# Reading a nanobody interface on RNA 2',3'-cyclic phosphodiesterase

The starting design is a nanobody that sits against a loop and nearby strands of RNA 2',3'-cyclic phosphodiesterase from Salinisphaera, using its framework as well as its three CDR loops.

Target: MTAGDESKRQRLFFALWPPADVAERIAEIGRTLDGPGAVVPCDKLHVTLAFHGACDPAGRDALLARAEHVTIAPFDLVFDRLDGFDKPRLIWLGLSRPPAALFELAEFLRADTLDPRAFVPHITLQRRAGPISARPVAPIAWRAREFVLAESGARGVPGGYRILARWPLAGEA

Starting nanobody: QLQLVESGGGLVQAGGSMRLSCAASRNIASFAMGWHRQAPGKQRELVAKIFDTTPSYADSVKGRFTISRDNTKNTVYLQMNSLKVEDTAVYYCAAFDWELDTLYWGQGTQVTVSS

This is the structural model for those sequences.
């Protein structure tokens, strides 16, 4: 019984995925930064809302059910600053004025997570990065109209992401 | 690799008490620890969690359940008081390593509350 359960586990997280044209503009920033970091490719750029880690089928089904109850309307995102984390060493694109709806959505989707870290909305541009001083950049914006459940490291997609499901953000604000 | 083994479940009368234990295979001081439960036909839900010395509880168990940890024994406990039939579930211990973004689960222990 437990051996079969191990083979069914998936590393799952909720995310906002930028539209392709927006992702290209974000990727250019990551490619132009100097230093030792590994650049995140365009198709992997995203905002993680809630990381849930390795989930068995019951855990996955609970996440799918929770997502059905999101009632947050679409909202605008304006990414306008670079910053970094020391642990893990990342350079990321962030928001000087993140919308309240972004925090509401993330809080709802993080409800059953054990993750103790504060939610800091960001798009990772480089991993294993050198240090960076926080600074403004020319804004890149889009309107979030949906969120996804994604799998990290799926079979056949090592180091990549697979979108398992999408949900619209409800109505117009 | 972290292994978690729950114990202490069983049958208890409504209004009674029970203490669950979760033995970890190595030091857990740097982990966020938690208890989840899954009742028949229901989704798995977080019941209690603890990071460092700070616990947090689901509304349905506040005031009745207490999570604690003994890092010298690599063990996490869930003290369950004033048990209700609605508390009947399989209870799972979980550990989160936020540095590696890795979540570990135990096998679960059955708690049955009879009226």
């Amino acid at each position: 019984m437990t051996a079969g359960d191990e083979s069914k586990r998936q590393r799952l997280f909720f995310a906002l995925w930028p539209p392709a044209d927006v992702a290209e503009r974000i990727a250019e920033i990551g490619r132009t930064l100097d230093g030792p970091g590994a650049v995140v490719p365009c198709d992997k750029l995203h905002v993680t809302l809630a990381f849930h880690g390795a989930c068995d089928p019951a855990g996955r089904d609970a996440l799918l059910a929770r997502a059905e109850h999101v009632t947050i309307a679409p909202f605008d995102l304006v990414f306008d600053r670079l910053d970094g984390f020391d642990k893990p060493r990342l350079i990321w694109l962030g928001l000087s004025r993140p919308p309240a709806a972004l925090f509401e959505l993330a809080e709802f989707l993080r409800a059953d997570t054990l993750d103790p870290r504060a939610f800091v909305p960001h798009i990772t541009l480089q991993r294993r990065a050198g240090p960076i001083s926080a600074r403004p950049v020319a804004p890149i914006a889009w309107r979030a109209r949906e969120f996804v459940l994604a799998e990290s490291g799926a079979r056949g997609v090592p180091g990549g992401y697979r979108i398992l499901a999408r949900w619209p953000l409800a109505g117009e604000a | 690799q972290l292994q978690l083994v729950e114990s202490g479940g069983g049958l208890v009368q409504a209004g009674g008490s029970m203490r669950l234990s979760c033995a970890a295979s190595r030091n857990i001081a740097s982990f966020a620890m938690g208890w989840h439960r899954q009742a028949p036909g229901k989704q798995r839900e977080l019941v209690a969690k603890i990071f460092d010395t700070t616990p947090s509880y689901a509304d349905s168990v506040k005031g009745r359940f207490t999570i604690s940890r003994d890092n010298t024994k690599n063990t996490v406990y869930l003290q369950m008081n004033s048990l209700k039939v609605e508390d009947t579930a399989v209870y799972y211990c979980a550990a989160f390593d936020w540095e590696l973004d890795t979540l570990y689960w135990g096998q679960g222990t059955q708690v049955t509350v009879s009226s």

Residues are numbered sequentially along each chain, not by an antibody scheme. The target loop from D112 to R117 is central: the binder's A32, H36, K49 and F96 gather around target L114, while its A32, F51, F96 and W98 meet target P116. Salt bridges join binder R44 to target D56 and binder D101 to target R117.

All structures and binding outcomes here are computed, not measured. Each candidate adds one mutation to the running best, initially the starting design, and is compared with it.

## CDR1, CDR2 and the target loop

What happens with K49->Q in CDR2? The result is a predicted loss. Lysine lies against target L114 and hydrogen-bonds to the backbone of target T113, whereas the glutamine candidate has no reliable pose. A shorter, neutral side chain may be unable to make the same link.

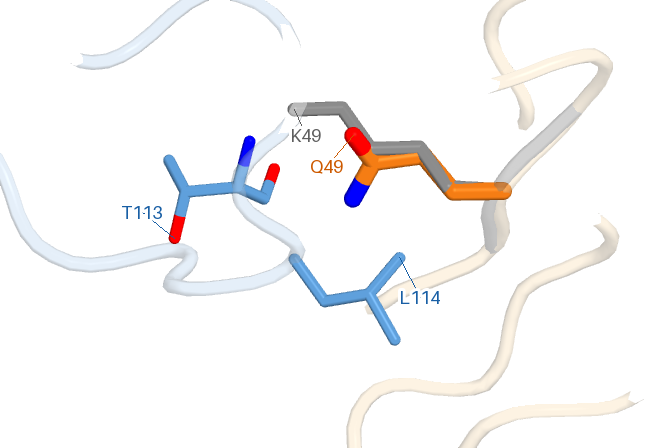
K49->Q is overlaid on the earlier pose near target T113 and L114, with the old side chain gray, the new one orange and target residues blue. These views use one predicted model apiece and draw its polar contacts as dashes; the description keeps to bonds found in a majority of the models.

How does G34->I in CDR1 fare? It gives a predicted loss. Glycine only grazes target L114, and with isoleucine the binder cannot be placed confidently. Having no side chain here may be what leaves room for that leucine.

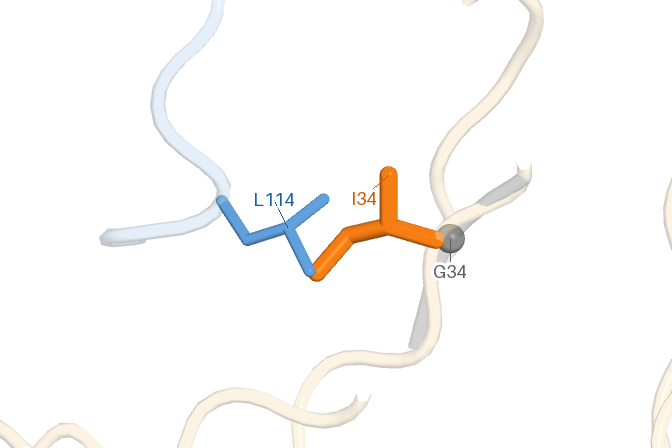
G34->I is overlaid on the earlier pose beside target L114.

What does A32->W do in the same CDR? A predicted loss follows. Alanine fits against target L114 and P116, but tryptophan leaves the docking uncertain, probably because its double ring needs far more space than a methyl group.

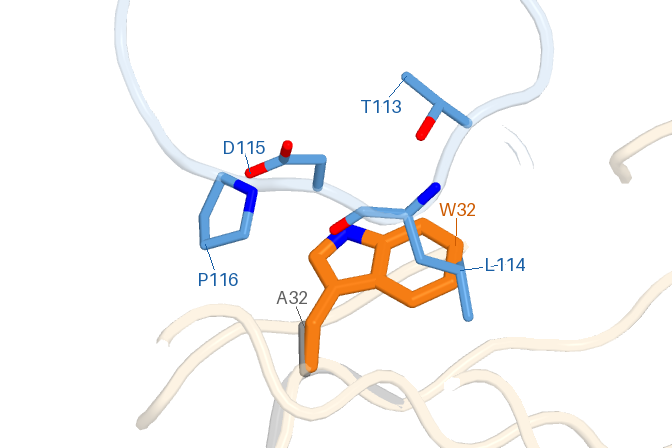
A32->W is superimposed on the earlier pose with target T113, L114, D115 and P116.

And M33->V, between those two positions? It brings a large predicted gain and becomes the running best. Methionine and valine both merely brush target L114, but elsewhere binder D101 acquires a backbone hydrogen bond to target R11. The benefit therefore looks indirect: valine, which suits strand conformations, may settle the end of CDR1 and its neighbours.

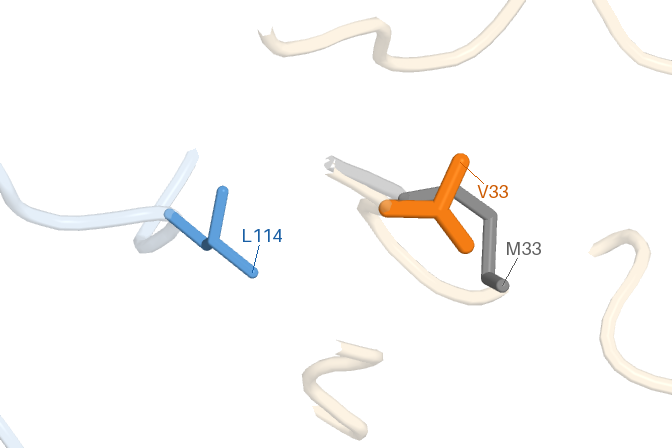
M33->V is shown beside target L114.

With V33 in place, what comes of D52->R in CDR2? This is a predicted gain, so the running best now carries M33->V/D52->R. Neither aspartate nor arginine keeps a steady contact with the target, which leaves the result unexplained by contacts. Reversing the charge might affect the CDR's shape or longer-range electrostatics.

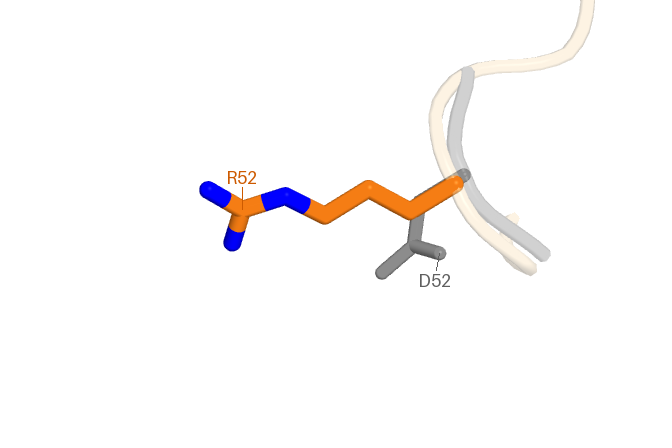
D52->R is shown with no target residue near enough to draw.

## Around target L114 and P116

What is the effect of F96->W in CDR3? It causes a large predicted loss. Phenylalanine spans the target's F51, L114, D115 and P116. Tryptophan keeps the first three but trades P116 for target H52, suggesting that the bigger ring sits differently and gives up useful packing on the proline.

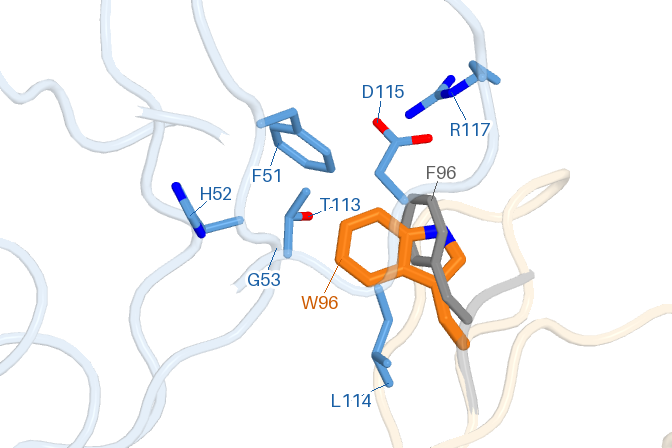
F96->W appears among target F51, H52, G53, T113, L114, D115 and R117.

How does the binder respond to F51->M in its CDR2? The predicted loss is large. Both side chains rest on target P116, so a change of partner cannot explain it. Aromatic faces often stack well against proline rings, and flexible methionine may be a poor substitute.

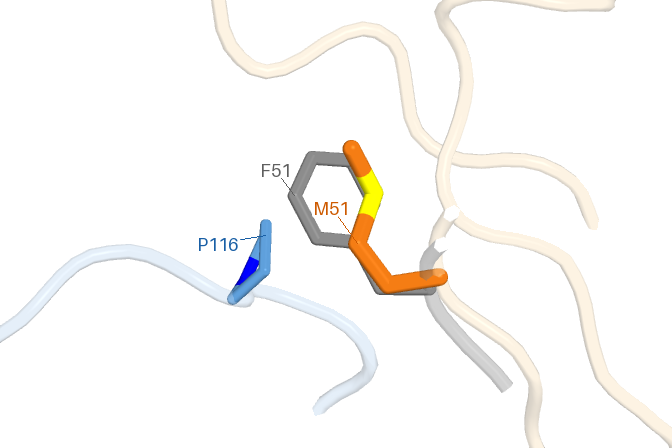
The binder's F51->M is shown next to target P116.

What about K49->W, also in CDR2? The candidate shows a large predicted loss. Lysine's contacts with target T113 and L114 give way to a complex with no dependable arrangement. Tryptophan, like glutamine, lacks the long, flexible chain and charged tip that this spot seems to favor.

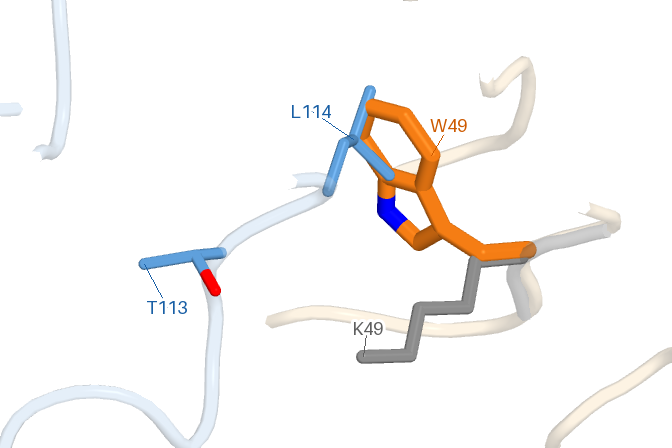
K49->W is laid over the earlier pose with target T113 and L114.

## CDR3 between the target's strands and loop

Where does L103->D lead? It leads to a predicted loss. Leucine touches target G53, and aspartate keeps that contact while adding packing and a hydrogen bond at the backbone of target A54. Binder Q107 also reaches target A3, but binder W105 loses its own hydrogen bond to A54. One bond thus replaces another, perhaps at the added cost of stripping water from a charged group.

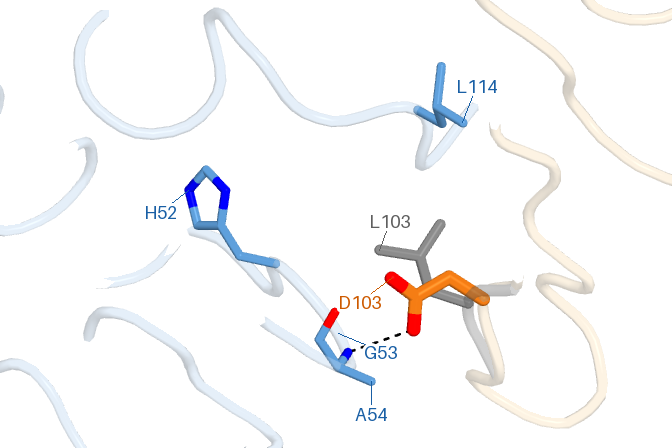
L103->D is shown with target H52, G53, A54 and L114.

How does W98->E play out near target R117? It comes out as a predicted loss. Tryptophan covers target P116 and R117 and makes a backbone hydrogen bond with the latter. Glutamate retains only the packing on R117, with no salt bridge, and binder A32 loses touch with target L114. A broad ring appears more useful here than an opposite charge.

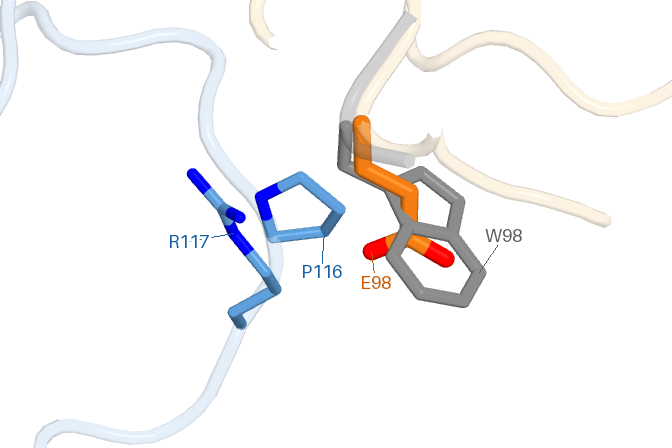
W98->E appears beside target P116 and R117.

What follows from A94->R at the base of CDR3? The answer is a large predicted loss. Alanine skims target L114, and arginine makes only glancing contact with that residue and target H52. These contacts explain little, though a long, charged side chain may be hard to accommodate so near the hydrophobic core of the interface.

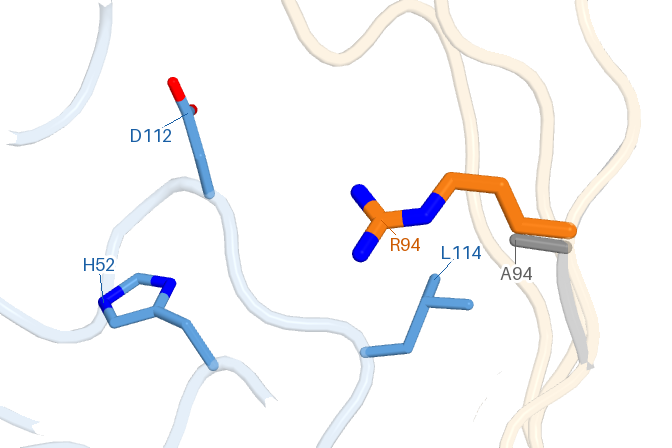
A94->R is shown near target H52, D112 and L114.

## The binder face beneath the target loop

What does G34->R do in CDR1? It produces a large predicted loss. Glycine's light touch on target L114 is replaced by an uncertain docking. As with isoleucine, crowding is a plausible cause, here with a charge added.

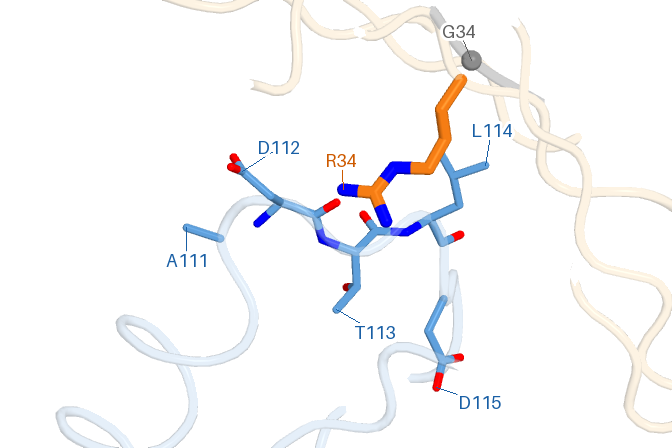
G34->R is overlaid on the earlier pose with target A111, D112, T113, L114 and D115.

How does G34->V compare with the running best? It too is a large predicted loss. Valine is chemically suited to target L114, which glycine scarcely reaches, yet no convincing pose emerges. Space seems to matter more here than hydrophobicity.

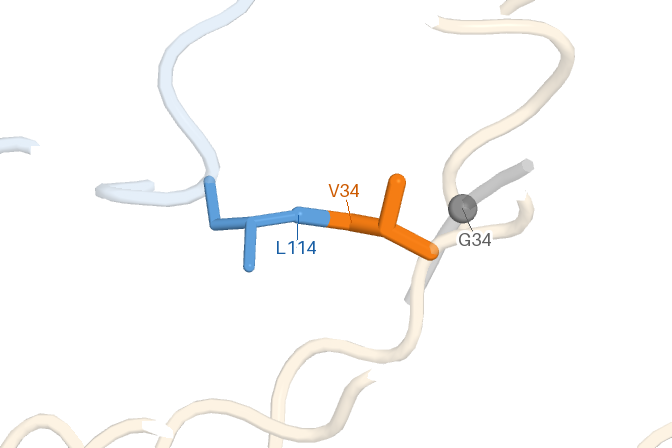
G34->V is shown beside target L114.

What results from F51->K in the binder's CDR2? A large loss is predicted. Phenylalanine lies against target P116, while the lysine candidate finds no settled placement. Together with the methionine result, this points to a preference for an aromatic ring over a flexible chain.

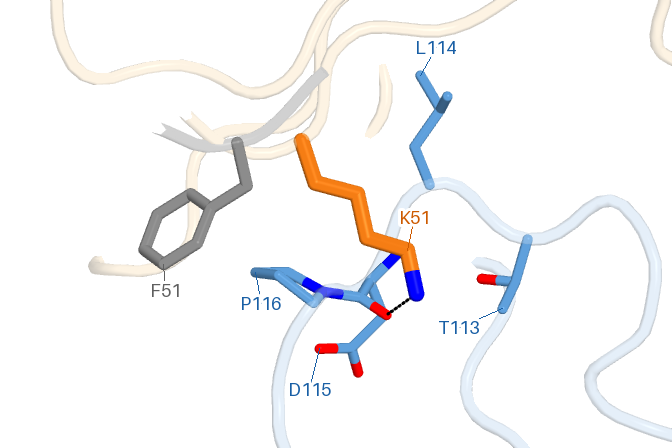
The binder's F51->K appears with target T113, L114, D115 and P116.

And F96->H in CDR3? This mutation brings a large predicted loss. Phenylalanine contacts the target's F51, L114, D115 and P116, but with histidine the complex cannot be modelled confidently. Since both a smaller, more polar ring and a larger one lose, the site seems to select for phenylalanine's size and nonpolar character.

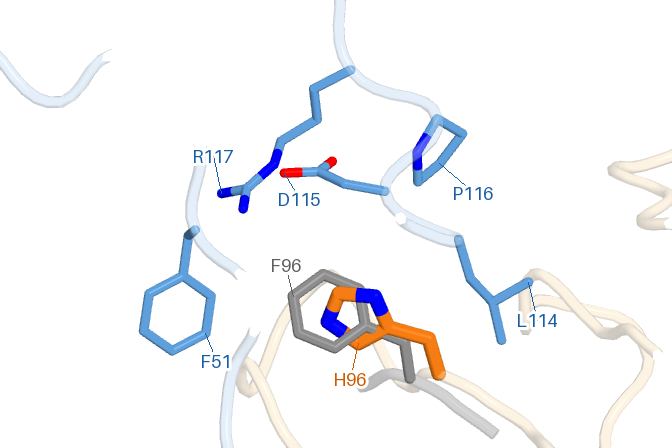
F96->H is shown among target F51, L114, D115, P116 and R117.

Back in CDR1, what happens with G34->S? Again the predicted loss is large. Glycine sits at the fringe of target L114, and even small, polar serine leaves the pose unresolved. Every replacement tried here loses, which suggests either very little room or a backbone shape that depends on glycine.

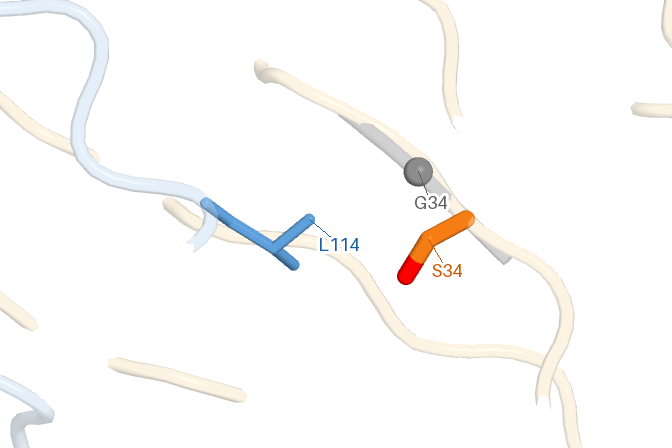
G34->S appears next to target L114.

## The target strand at G53

How does L103->T in CDR3 turn out? It registers a predicted loss. Leucine presses against target G53, whereas the shorter threonine only brushes target H52, G53 and A54. Taken with aspartate, this suggests that a longer, nonpolar side chain covers the strand better.

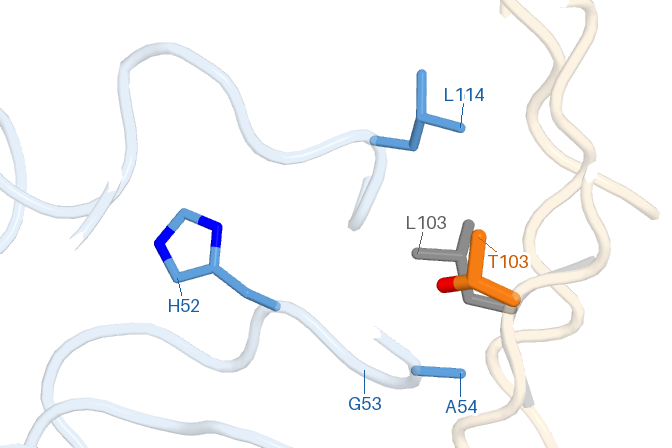
L103->T is shown with target H52, G53, A54 and L114.

## The interface as a whole

The best design overall is M33->V/D52->R, a large predicted gain over the start, with an interface modelled at moderate confidence.

Its sequence: QLQLVESGGGLVQAGGSMRLSCAASRNIASFAVGWHRQAPGKQRELVAKIFRTTPSYADSVKGRFTISRDNTKNTVYLQMNSLKVEDTAVYYCAAFDWELDTLYWGQGTQVTVSS

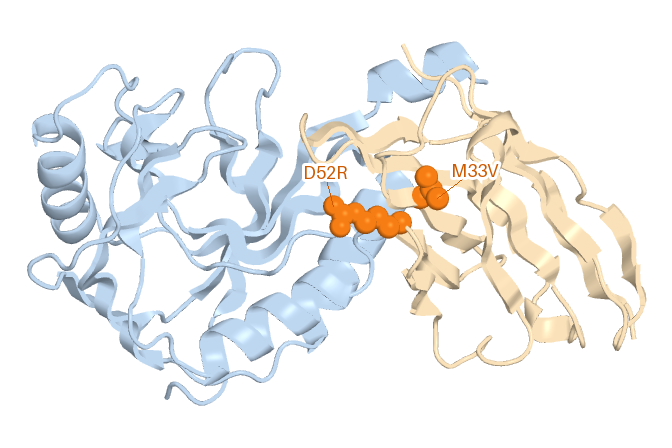
The whole final complex shows the target in pale blue and the binder in pale orange, with the side chains from M33->V/D52->R as orange spheres.

The predictions favor a binder that fits closely around target L114 and P116. On the binder, that means phenylalanines at 51 and 96, tryptophan at 98, and lysine at 49 to reach the backbone of target T113. Small residues are preferred at binder A32, G34 and A94, and leucine at 103 against target G53. Valine at 33 and arginine at 52 are favored too, apparently for indirect reasons.

Polar links surround this core in the model, although no mutation tests them directly. Binder R44 pairs with target D56, and binder D101 with target R117 and R11. The binder's H36, Q43 and W105 hydrogen-bond to the target backbone at D112, A62 and A54, respectively.

The predictions argue against adding bulk near target L114, replacing the binder's K49, exchanging the aromatic rings around target P116, or making binder position 103 polar, even when that offers a new hydrogen bond.